# Reading the interface between a minibinder and cyclin-D3

The target, the N-terminal cyclin domain of human G1/S-specific cyclin-D3: VLQSLLRLEERYVPRASYFQCVQREIKPHMRKMLAYWMLEVCEEQRCEEEVFPLAMNYLDRYLSCVPTRKAQLQLLGAVCMLLASKLRETTPLTIEKLCIYTDHAVSPRQLRDWEVLVLGKLKWDL

The starting design, a helical minibinder of 86 residues: DEFSERFSFRRVFELIADDERAAQFLARQMRRLDEEAAENDFDREDGAELLSVLLSGMAKGRSEEEIERLLRERVEEIRRRRRRRQ

Co-folded model of the target and the binder:
């Protein structure tokens, strides 16, 4: 089921629309790798089942409108999980945990700044 | 911590950003794994197992040849495992 969701999400991302129009650096395989990592984090933290699909929804909405560098991809994924977790969980993922799960590739400052940035691009419609 | 070392994938994200050859290798292998999964009707756990081999190999700095060998071996192992269970 979950493998089917991962494949389905690849197919339901507007085919090539943001990969050919908006995004110059981000390719479909990079999205799949990021999705895999995000799923592993959600499973390790035993997040509510809807957290991962919501985070992926936020990711795709952001990527549909904001050109994004490859170097910021893991940061973006972490922020999407933070937002989804805050919406759906009584005890959400913390900034501290997310920094650990990126092996500190992402700083608390970046997460806080990008949380506001991403919310703005999503038009505060979570 | 144990999760960071196992699943952070920081090194892989860095390679993709900084090394176009590594990025192209990842792209080719992910396409091949999708094809293998579809041809063999692998389930989610099988697909995740293969992706883990690929990403871990890249994170550990294994050569492309070694990663390809490990993937081929794992695909055959999964095929044998599934046949025995029917």
């Amino acid at each position: 089921v979950l493998q089917s969701l991962l494949r389905l999400e690849e197919r339901y991302v507007p085919r090539a629309s943001y990969f050919q129009c908006v995004q110059r650096e981000i390719k479909p395989h990079m999205r799949k790798m990021l999705a895999y990592w995000m799923l592993e984090v959600c499973e390790e933290q035993r997040c509510e089942e809807e957290v991962f699909p919501l985070a992926m929804n936020y990711l795709d909405r952001y990527l549909s409108c904001v050109p994004t560098r490859k170097a910021q991809l893991q940061l973006l994924g972490a922020v999407c999980m933070l937002l989804a977790s805050k919406l759906r969980e009584t005890t959400p993922l913390t900034i501290e945990k997310l920094c650990i799960y990126t092996d500190h590739a992402v700083s608390p400052r970046q997460l806080r700044d990008w949380e506001v940035l991403v919310l703005g691009k999503l038009k505060w419609d979570l | 911590d144990e999760f960071s070392e196992r699943f952070s994938f920081r090194r892989v994200f860095e390679l993709i950003a900084d090394d176009e050859r590594a990025a192209q290798f990842l792209a080719r292998q992910m396409r091949r794994l999708d094809e293998e999964a579809a041809e063999n009707d692998f389930d989610r756990e099988d697909g995740a197992e293969l992706l883990s081999v690929l990403l871990s190999g890249m994170a550990k700095g294994r050569s492309e040849e070694e990663i390809e060998r490990l993937l081929r071996e794992r695909v055959e192992e999964i095929r044998r495992r599934r046949r025995r269970r029917q």

The site is largely helical. Binder helix 1 lies across target M33, Y36 and W37 and reaches the target loops carrying K70 and D103. Helix 2 meets target H29 and K32, while helix 3 rests against target M33 and Y36.

All structures and binding outcomes here are computational estimates, and none has been measured. Each mutant is compared with the parent sequence, the best design up to that point. Target residues are always labelled as such, and all others belong to the binder.

## Helix 1 and the neighboring face of helix 2

What does R10H, in helix 1, do to the design?

Prediction: It comes out behind. R10 lies against target D103 and A105 and hydrogen-bonds to the backbone of the former. Histidine still touches both and adds target T102, but loses the hydrogen bond, probably because it lacks arginine's reach.

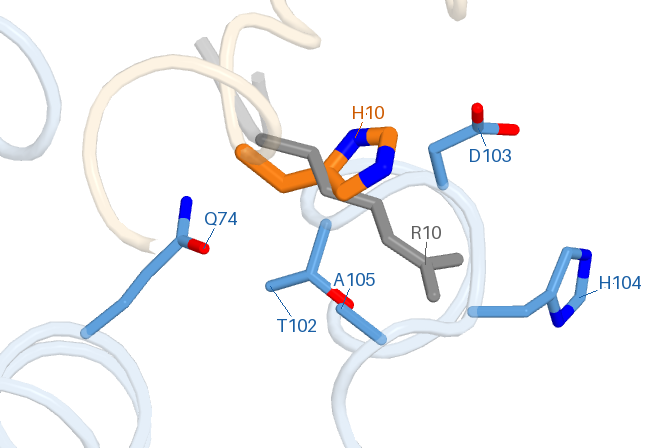
R10H beside target T102, D103 and A105, with the old side chain gray, the new one orange and target residues blue. Here and below, any dashes link polar atoms that lie close in one sampled model; the description keeps to bonds found in a majority of the models.

How does L26I, in helix 2, compare with the parent sequence?

Prediction: This mutant comes out ahead, and L26I is carried forward. Leucine rests on target H29, whereas isoleucine only grazes target H29 and M33. Elsewhere, S4 settles against target I100. These small changes do not clearly explain the gain.

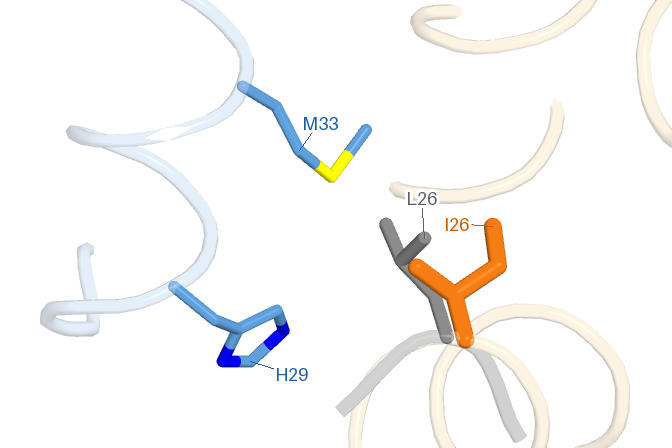
L26I with target H29 and M33.

What follows from F3I, near the start of helix 1?

Prediction: The design falls behind. The ring of F3 lies against target E44 and Y101, but isoleucine finds no lasting contact. The binder shifts, gaining a salt bridge from R6 to target E40 and losing the backbone hydrogen bond from S8 to target Q74. The cost may lie in this rearrangement.

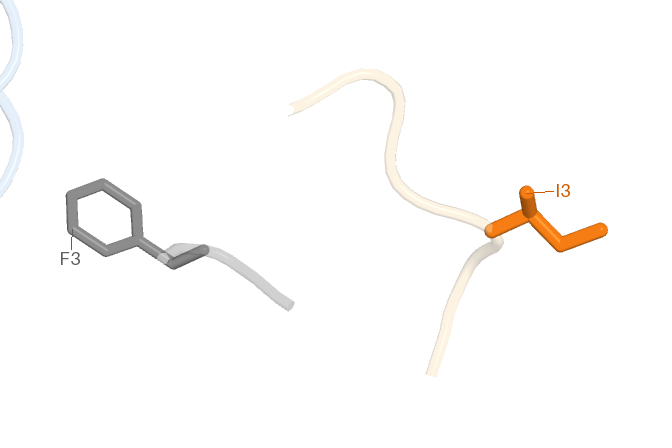
F3I, with the old binder laid onto the new pose and no target residue close enough to draw.

Does helix 2 benefit from M30N?

Prediction: No, the mutant comes out behind. M30 spans target H29, K32 and M33. The shorter, polar asparagine keeps target H29 and hydrogen-bonds to target K32, but no longer reaches target M33. The new bond apparently cannot replace methionine's broader nonpolar contact.

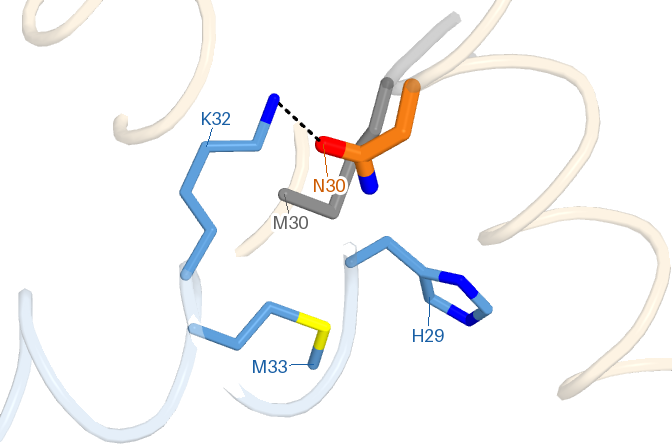
M30N among target H29, K32 and M33.

What happens when A23N in helix 2 joins D41R in a loop?

Prediction: The pair comes out far ahead, and both edits enter the parent sequence. Alanine only brushes target H29, while asparagine's amide hydrogen-bonds to it. Position 41 has no stable target contact before or after, though its charge reverses. Elsewhere, R6 gains a salt bridge to target E40. The bond from N23 is a plausible contributor, but neither edit is tested alone.

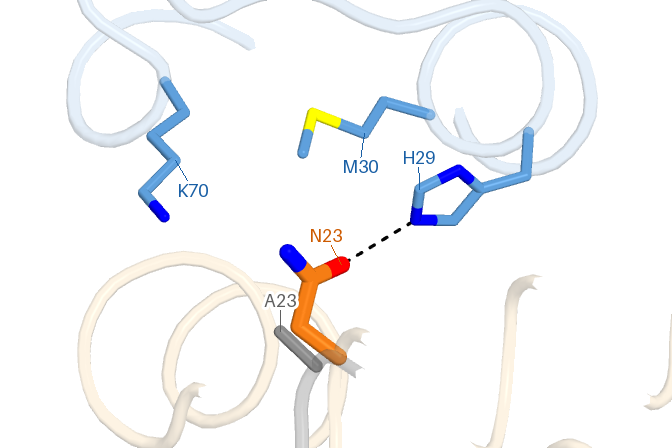
A23N near target H29, M30 and K70.

## Helix 1 and the start of helix 3

How do S8V and I16Y fare together in helix 1?

Prediction: They finish far behind, and the binder can no longer be placed reliably. In the parent sequence, S8 skims target D103, while I16 nestles against target M30 and M33 and makes a backbone hydrogen bond to target K70. Tyrosine may be too bulky there, although valine could also be responsible.

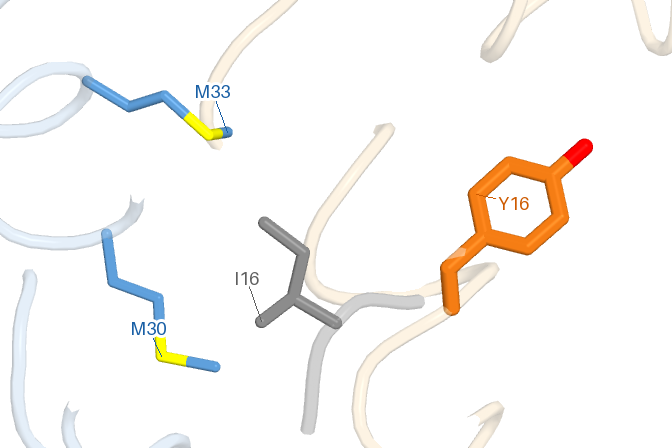
I16Y beside target M30 and M33.

Where do the helix 1 edits R6K and R10F leave the design?

Prediction: They leave it behind the parent sequence. The salt bridge from position 6 moves from target E40 to target E44. Phenylalanine at position 10 still touches target D103, but loses target A105 and has no side-chain donor for the hydrogen bond that arginine makes. This mutant alone cannot separate the two effects.

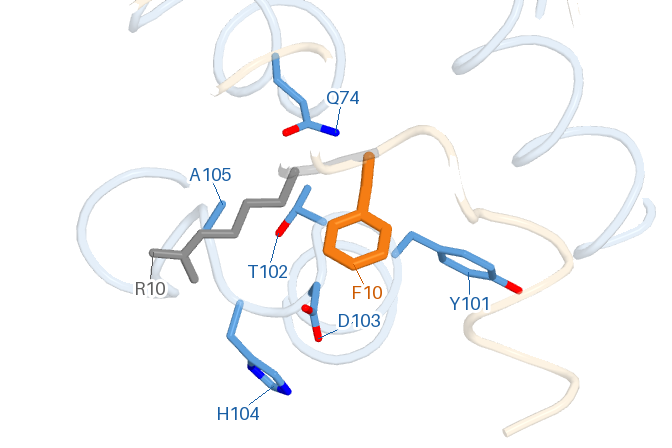
R10F with target Q74, T102, D103 and A105.

What is the effect of two tyrosines, R10Y in helix 1 and N23Y in helix 2?

Prediction: The mutant lands far behind, with no dependable model of the complex. The edits replace side chains that hydrogen-bond to the backbone of target D103 and to target H29. Tyrosine can form hydrogen bonds too, but its rigid ring may put the hydroxyl out of position at either site.

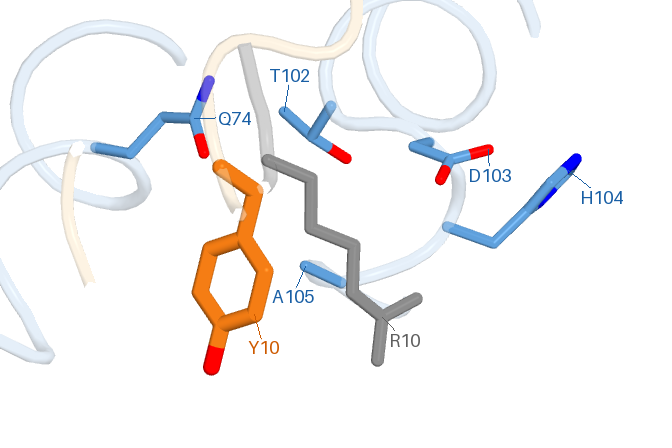
R10Y near target Q74, D103 and A105.

What does R6K do on its own?

Prediction: It comes out about level and is not kept. Lysine preserves both the positive charge and the salt bridge to target E40. By inference, the setback of the R6K and R10F pair comes from R10F, either alone or in combination.

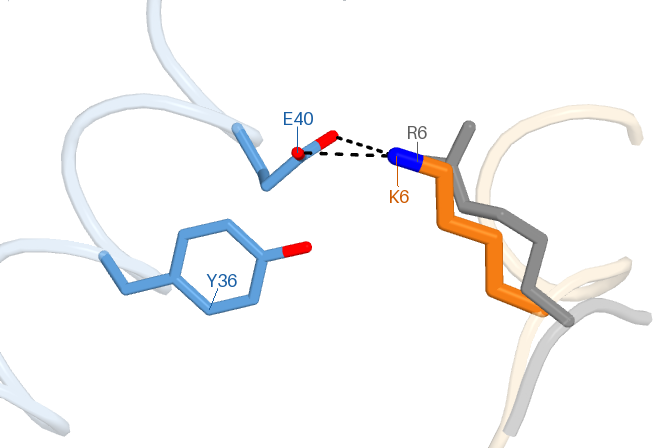
R6K by target Y36 and E40, with the old binder laid onto the new pose.

How does helix 1 respond to F3E with S8A?

Prediction: The design edges slightly ahead, and both edits are kept. Position 3 gives up its contacts with target E40, V41, E44 and Y101, and position 8 loses its faint touch on target D103. R6 trades its salt bridge for contact with target I100 and Y101.

Since F3I also removes the ring yet falls behind, ring loss alone cannot decide the outcome. Glutamate may suit an exposed position and alanine favors helices, but the parent sequence has also changed since that mutant.

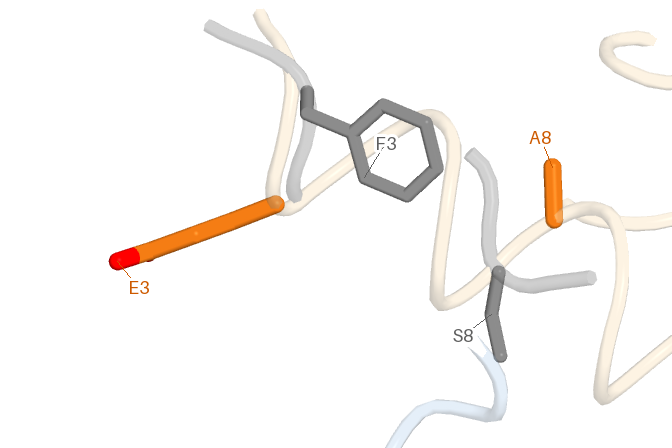
F3E and S8A, with the old binder laid onto the new pose and no target residue near enough to show.

What comes of A17W in helix 1 with R44K in helix 3?

Prediction: This pair drops far behind, and its placement on the target is uncertain. A17 fits against target K70 and A71, where tryptophan may lack room. R44 lies on target L39 and forms a salt bridge with target E43, an arrangement the shorter lysine might not reproduce. Either edit could be the cause.

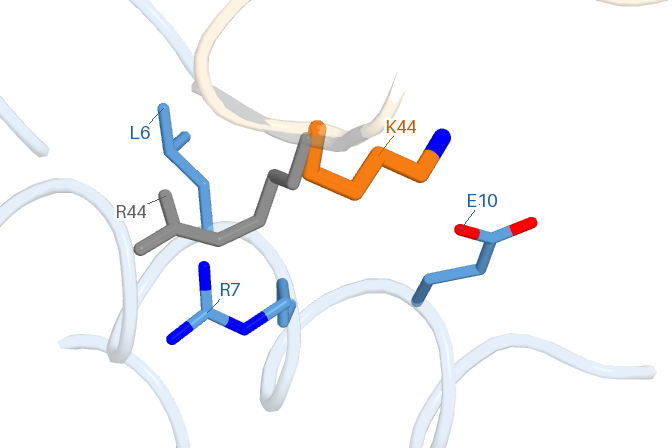
R44K with target L6, R7 and E10, the old binder laid onto the new pose.

## Around target H29, K32 and Y36

Is anything gained from N23D in helix 2 with S52I in helix 3?

Prediction: No, the design comes out far behind. Aspartate keeps the hydrogen bond to target H29 and adds a salt bridge to target K70, while position 52 loses a marginal contact with target Y36. Elsewhere, R6, F9 and R10 lose contact with target Y101, E40 and A105, respectively. The contacts at the edited positions do not explain so large a drop.

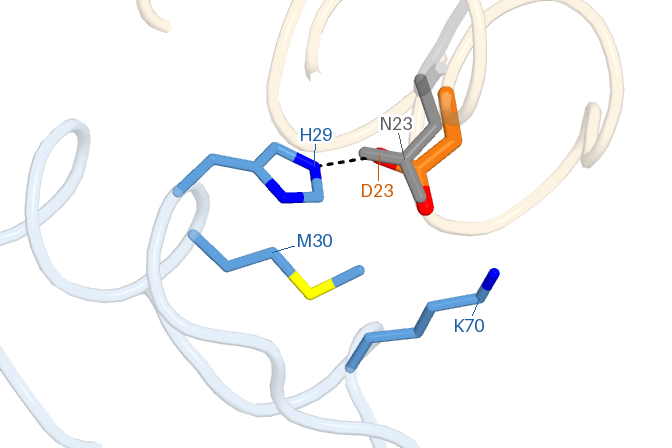
N23D beside target H29, M30 and K70.

How does the single edit D34F, in helix 2, turn out?

Prediction: It puts the design far behind, with no trustworthy bound arrangement. D34 forms a salt bridge with target K32. Phenylalanine removes the negative charge and adds a large nonpolar ring, so lost charge pairing, crowding or both are likely reasons.

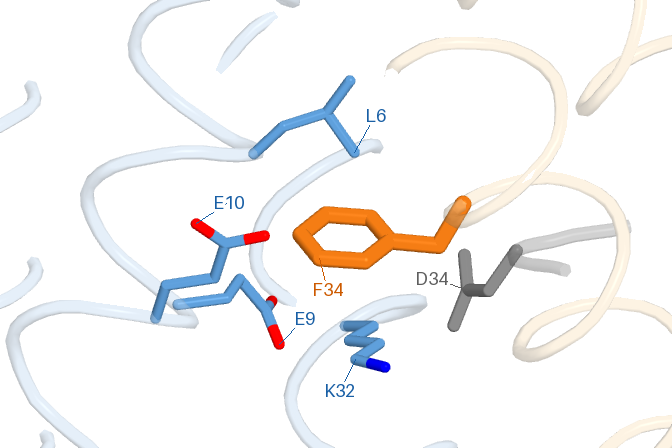
D34F with target L6, E9, E10 and K32.

What changes with F9Y in helix 1 and A27G in helix 2?

Prediction: The result is roughly a tie, and the parent sequence stays. F9 contacts target Y36, W37 and E40, whereas tyrosine lies against target M33 and W37 and hydrogen-bonds to target E40. Glycine retains little of alanine's contact with target H29. Both edits may be mild, or their effects may cancel.

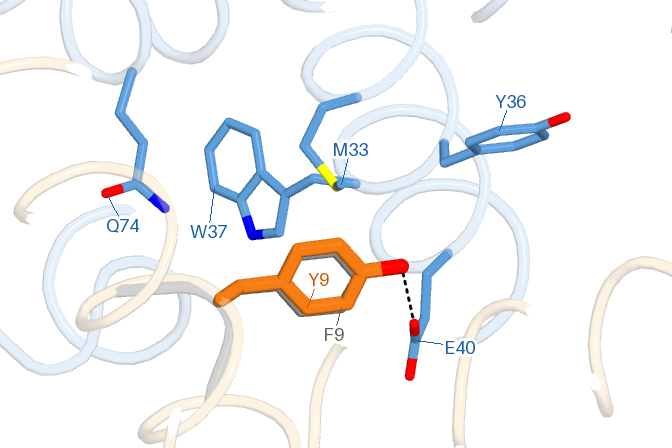
F9Y among target M33, Y36, W37 and E40.

How does N23D fare alongside R82K in helix 4?

Prediction: The mutant trails far behind. D23 again bonds to target H29 and pairs with target K70, while position 82 has no persistent target contact with either side chain. Two large setbacks sharing N23D cast suspicion on the negative charge, although the edit is never isolated and its contacts look favorable.

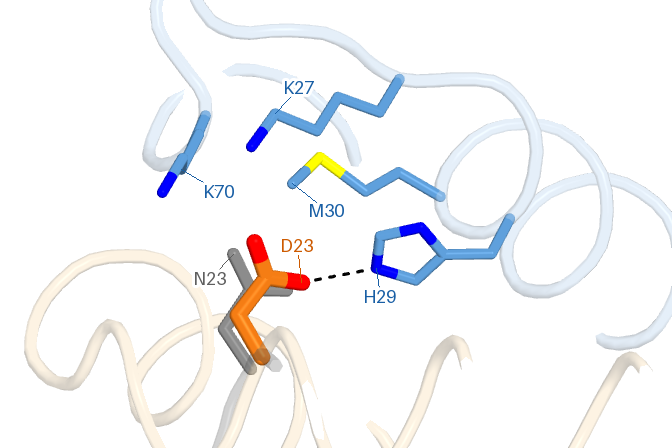
N23D near target K27, H29, M30 and K70.

## Target W37 and the D103 loop

What results from R10M in helix 1 with N23Q in helix 2?

Prediction: Together they come out far behind, leaving the binder without a reliable position. Methionine is long and flexible, but cannot supply the hydrogen bond and salt bridge that R10 now makes with target D103. Glutamine keeps the amide of N23 but extends it, possibly misaligning it with target H29. Their shares of the loss are unknown.

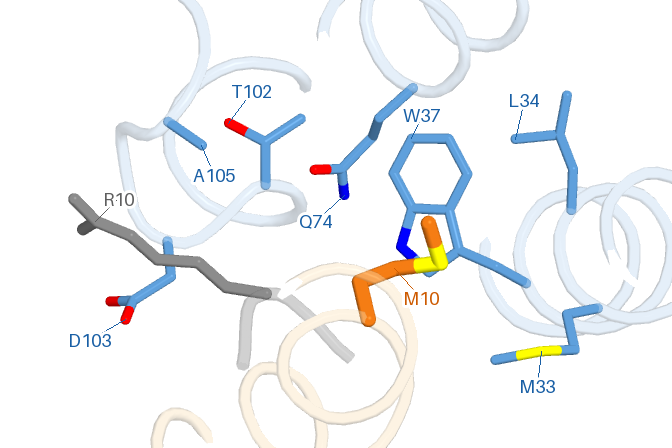
R10M with target W37, Q74, D103 and A105.

Where does R10F stand when combined with A48E in helix 3?

Prediction: The combination is far behind. The binder shifts, and position 10 leaves target D103 and A105 for target W37, E40 and Y101, adding a backbone hydrogen bond to target Q74. E48 presses against target Y36, which alanine only grazes. These new contacts seem a poor substitute for arginine's hold on the loop, though A48E may also contribute.

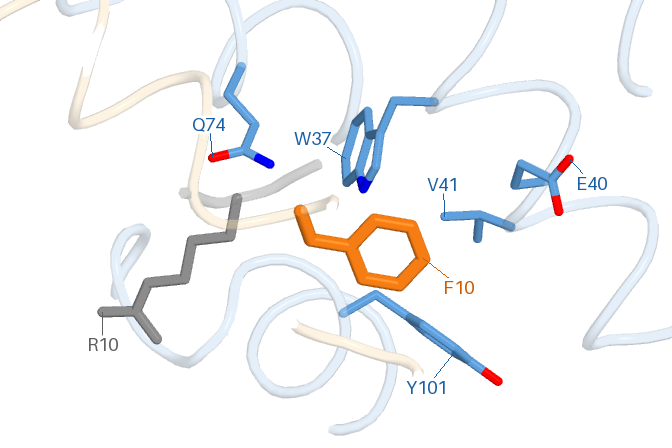
R10F near target W37, E40, Q74 and Y101, with the old binder laid onto the new pose.

What do F9V and F13L do in the middle of helix 1?

Prediction: They send the design far behind. V9 keeps target Y36 and W37 and exchanges target E40 for target M33. L13 keeps target M33, L34 and W37 but loses target Q74. Most neighbors remain, yet the smaller side chains probably cover this hydrophobic patch less completely than two rings do. Neither edit can be singled out.

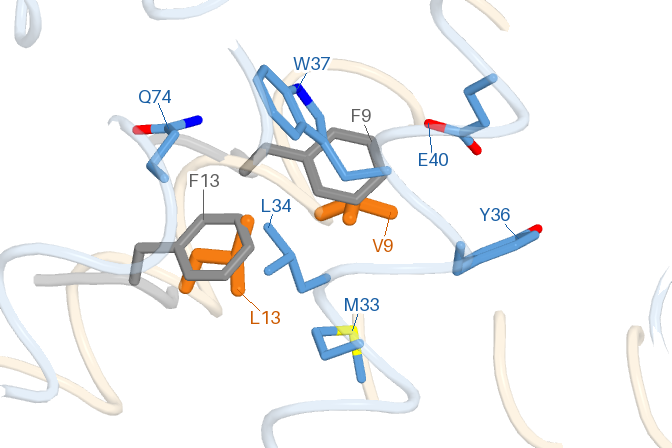
F9V and F13L with target M33, L34, Y36 and W37.

Does F7K in helix 1, with D43M in a loop, alter the outcome?

Prediction: Hardly, as the mutant comes out about even and is not adopted. F7 scarcely reaches target D103, whereas lysine forms a salt bridge with it. R10 meanwhile loses its hydrogen bond and salt bridge to that residue and bonds to target Q74, so one interaction may simply replace another. Position 43 has no lasting target contact in either form.

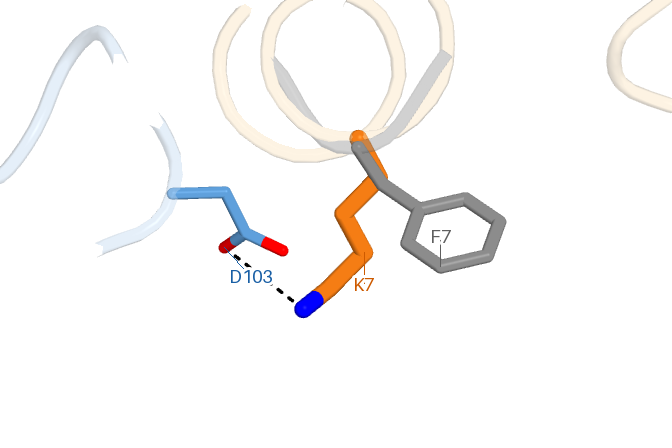
F7K beside target D103.

## The whole interface

The best design carries F3E, S8A, A23N, L26I and D41R. It comes out far ahead of the starting design in the prediction, and its interface is modelled with confidence.

Its sequence: DEESERFAFRRVFELIADDERANQFIARQMRRLDEEAAENRFDREDGAELLSVLLSGMAKGRSEEEIERLLRERVEEIRRRRRRRQ

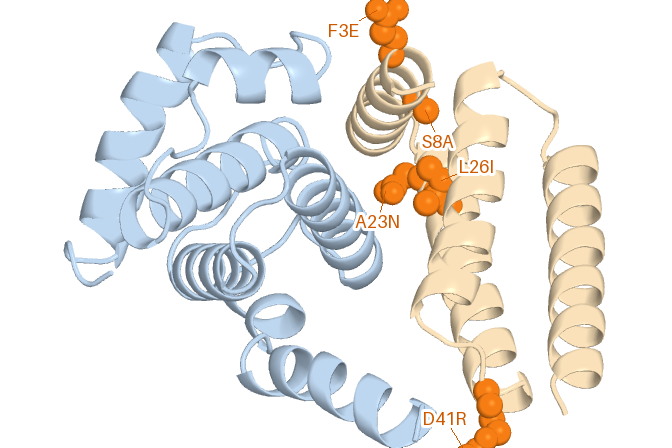
The final complex, with the target pale blue, the binder pale orange and side chains that differ from the start shown as orange spheres.

The predictions favor a hydrophobic center with well-placed polar groups around it. Aromatic side chains at binder positions 9 and 13 cover the patch around target M33 and W37, and tyrosine appears tolerable at 9. A long nonpolar side chain at 30 spans target H29, K32 and M33.

At the rim, the favored residues are arginine at 10 for target D103, aspartate at 34 for target K32 and, on evidence from paired edits, neutral asparagine at 23 for target H29. Isoleucine is preferred to leucine at 26. Position 6 accepts either arginine or lysine where tested, and position 3 can do without its ring in some contexts.

The predictions argue against replacing R10, putting a short polar residue at 30 or placing a ring at 34. Less certainly, because the edits come in pairs, they disfavor shrinking both central aromatics, adding bulk at 16 or 17, and making position 23 acidic or larger. An extra salt bridge or hydrogen bond is not enough by itself to improve predicted binding to this target.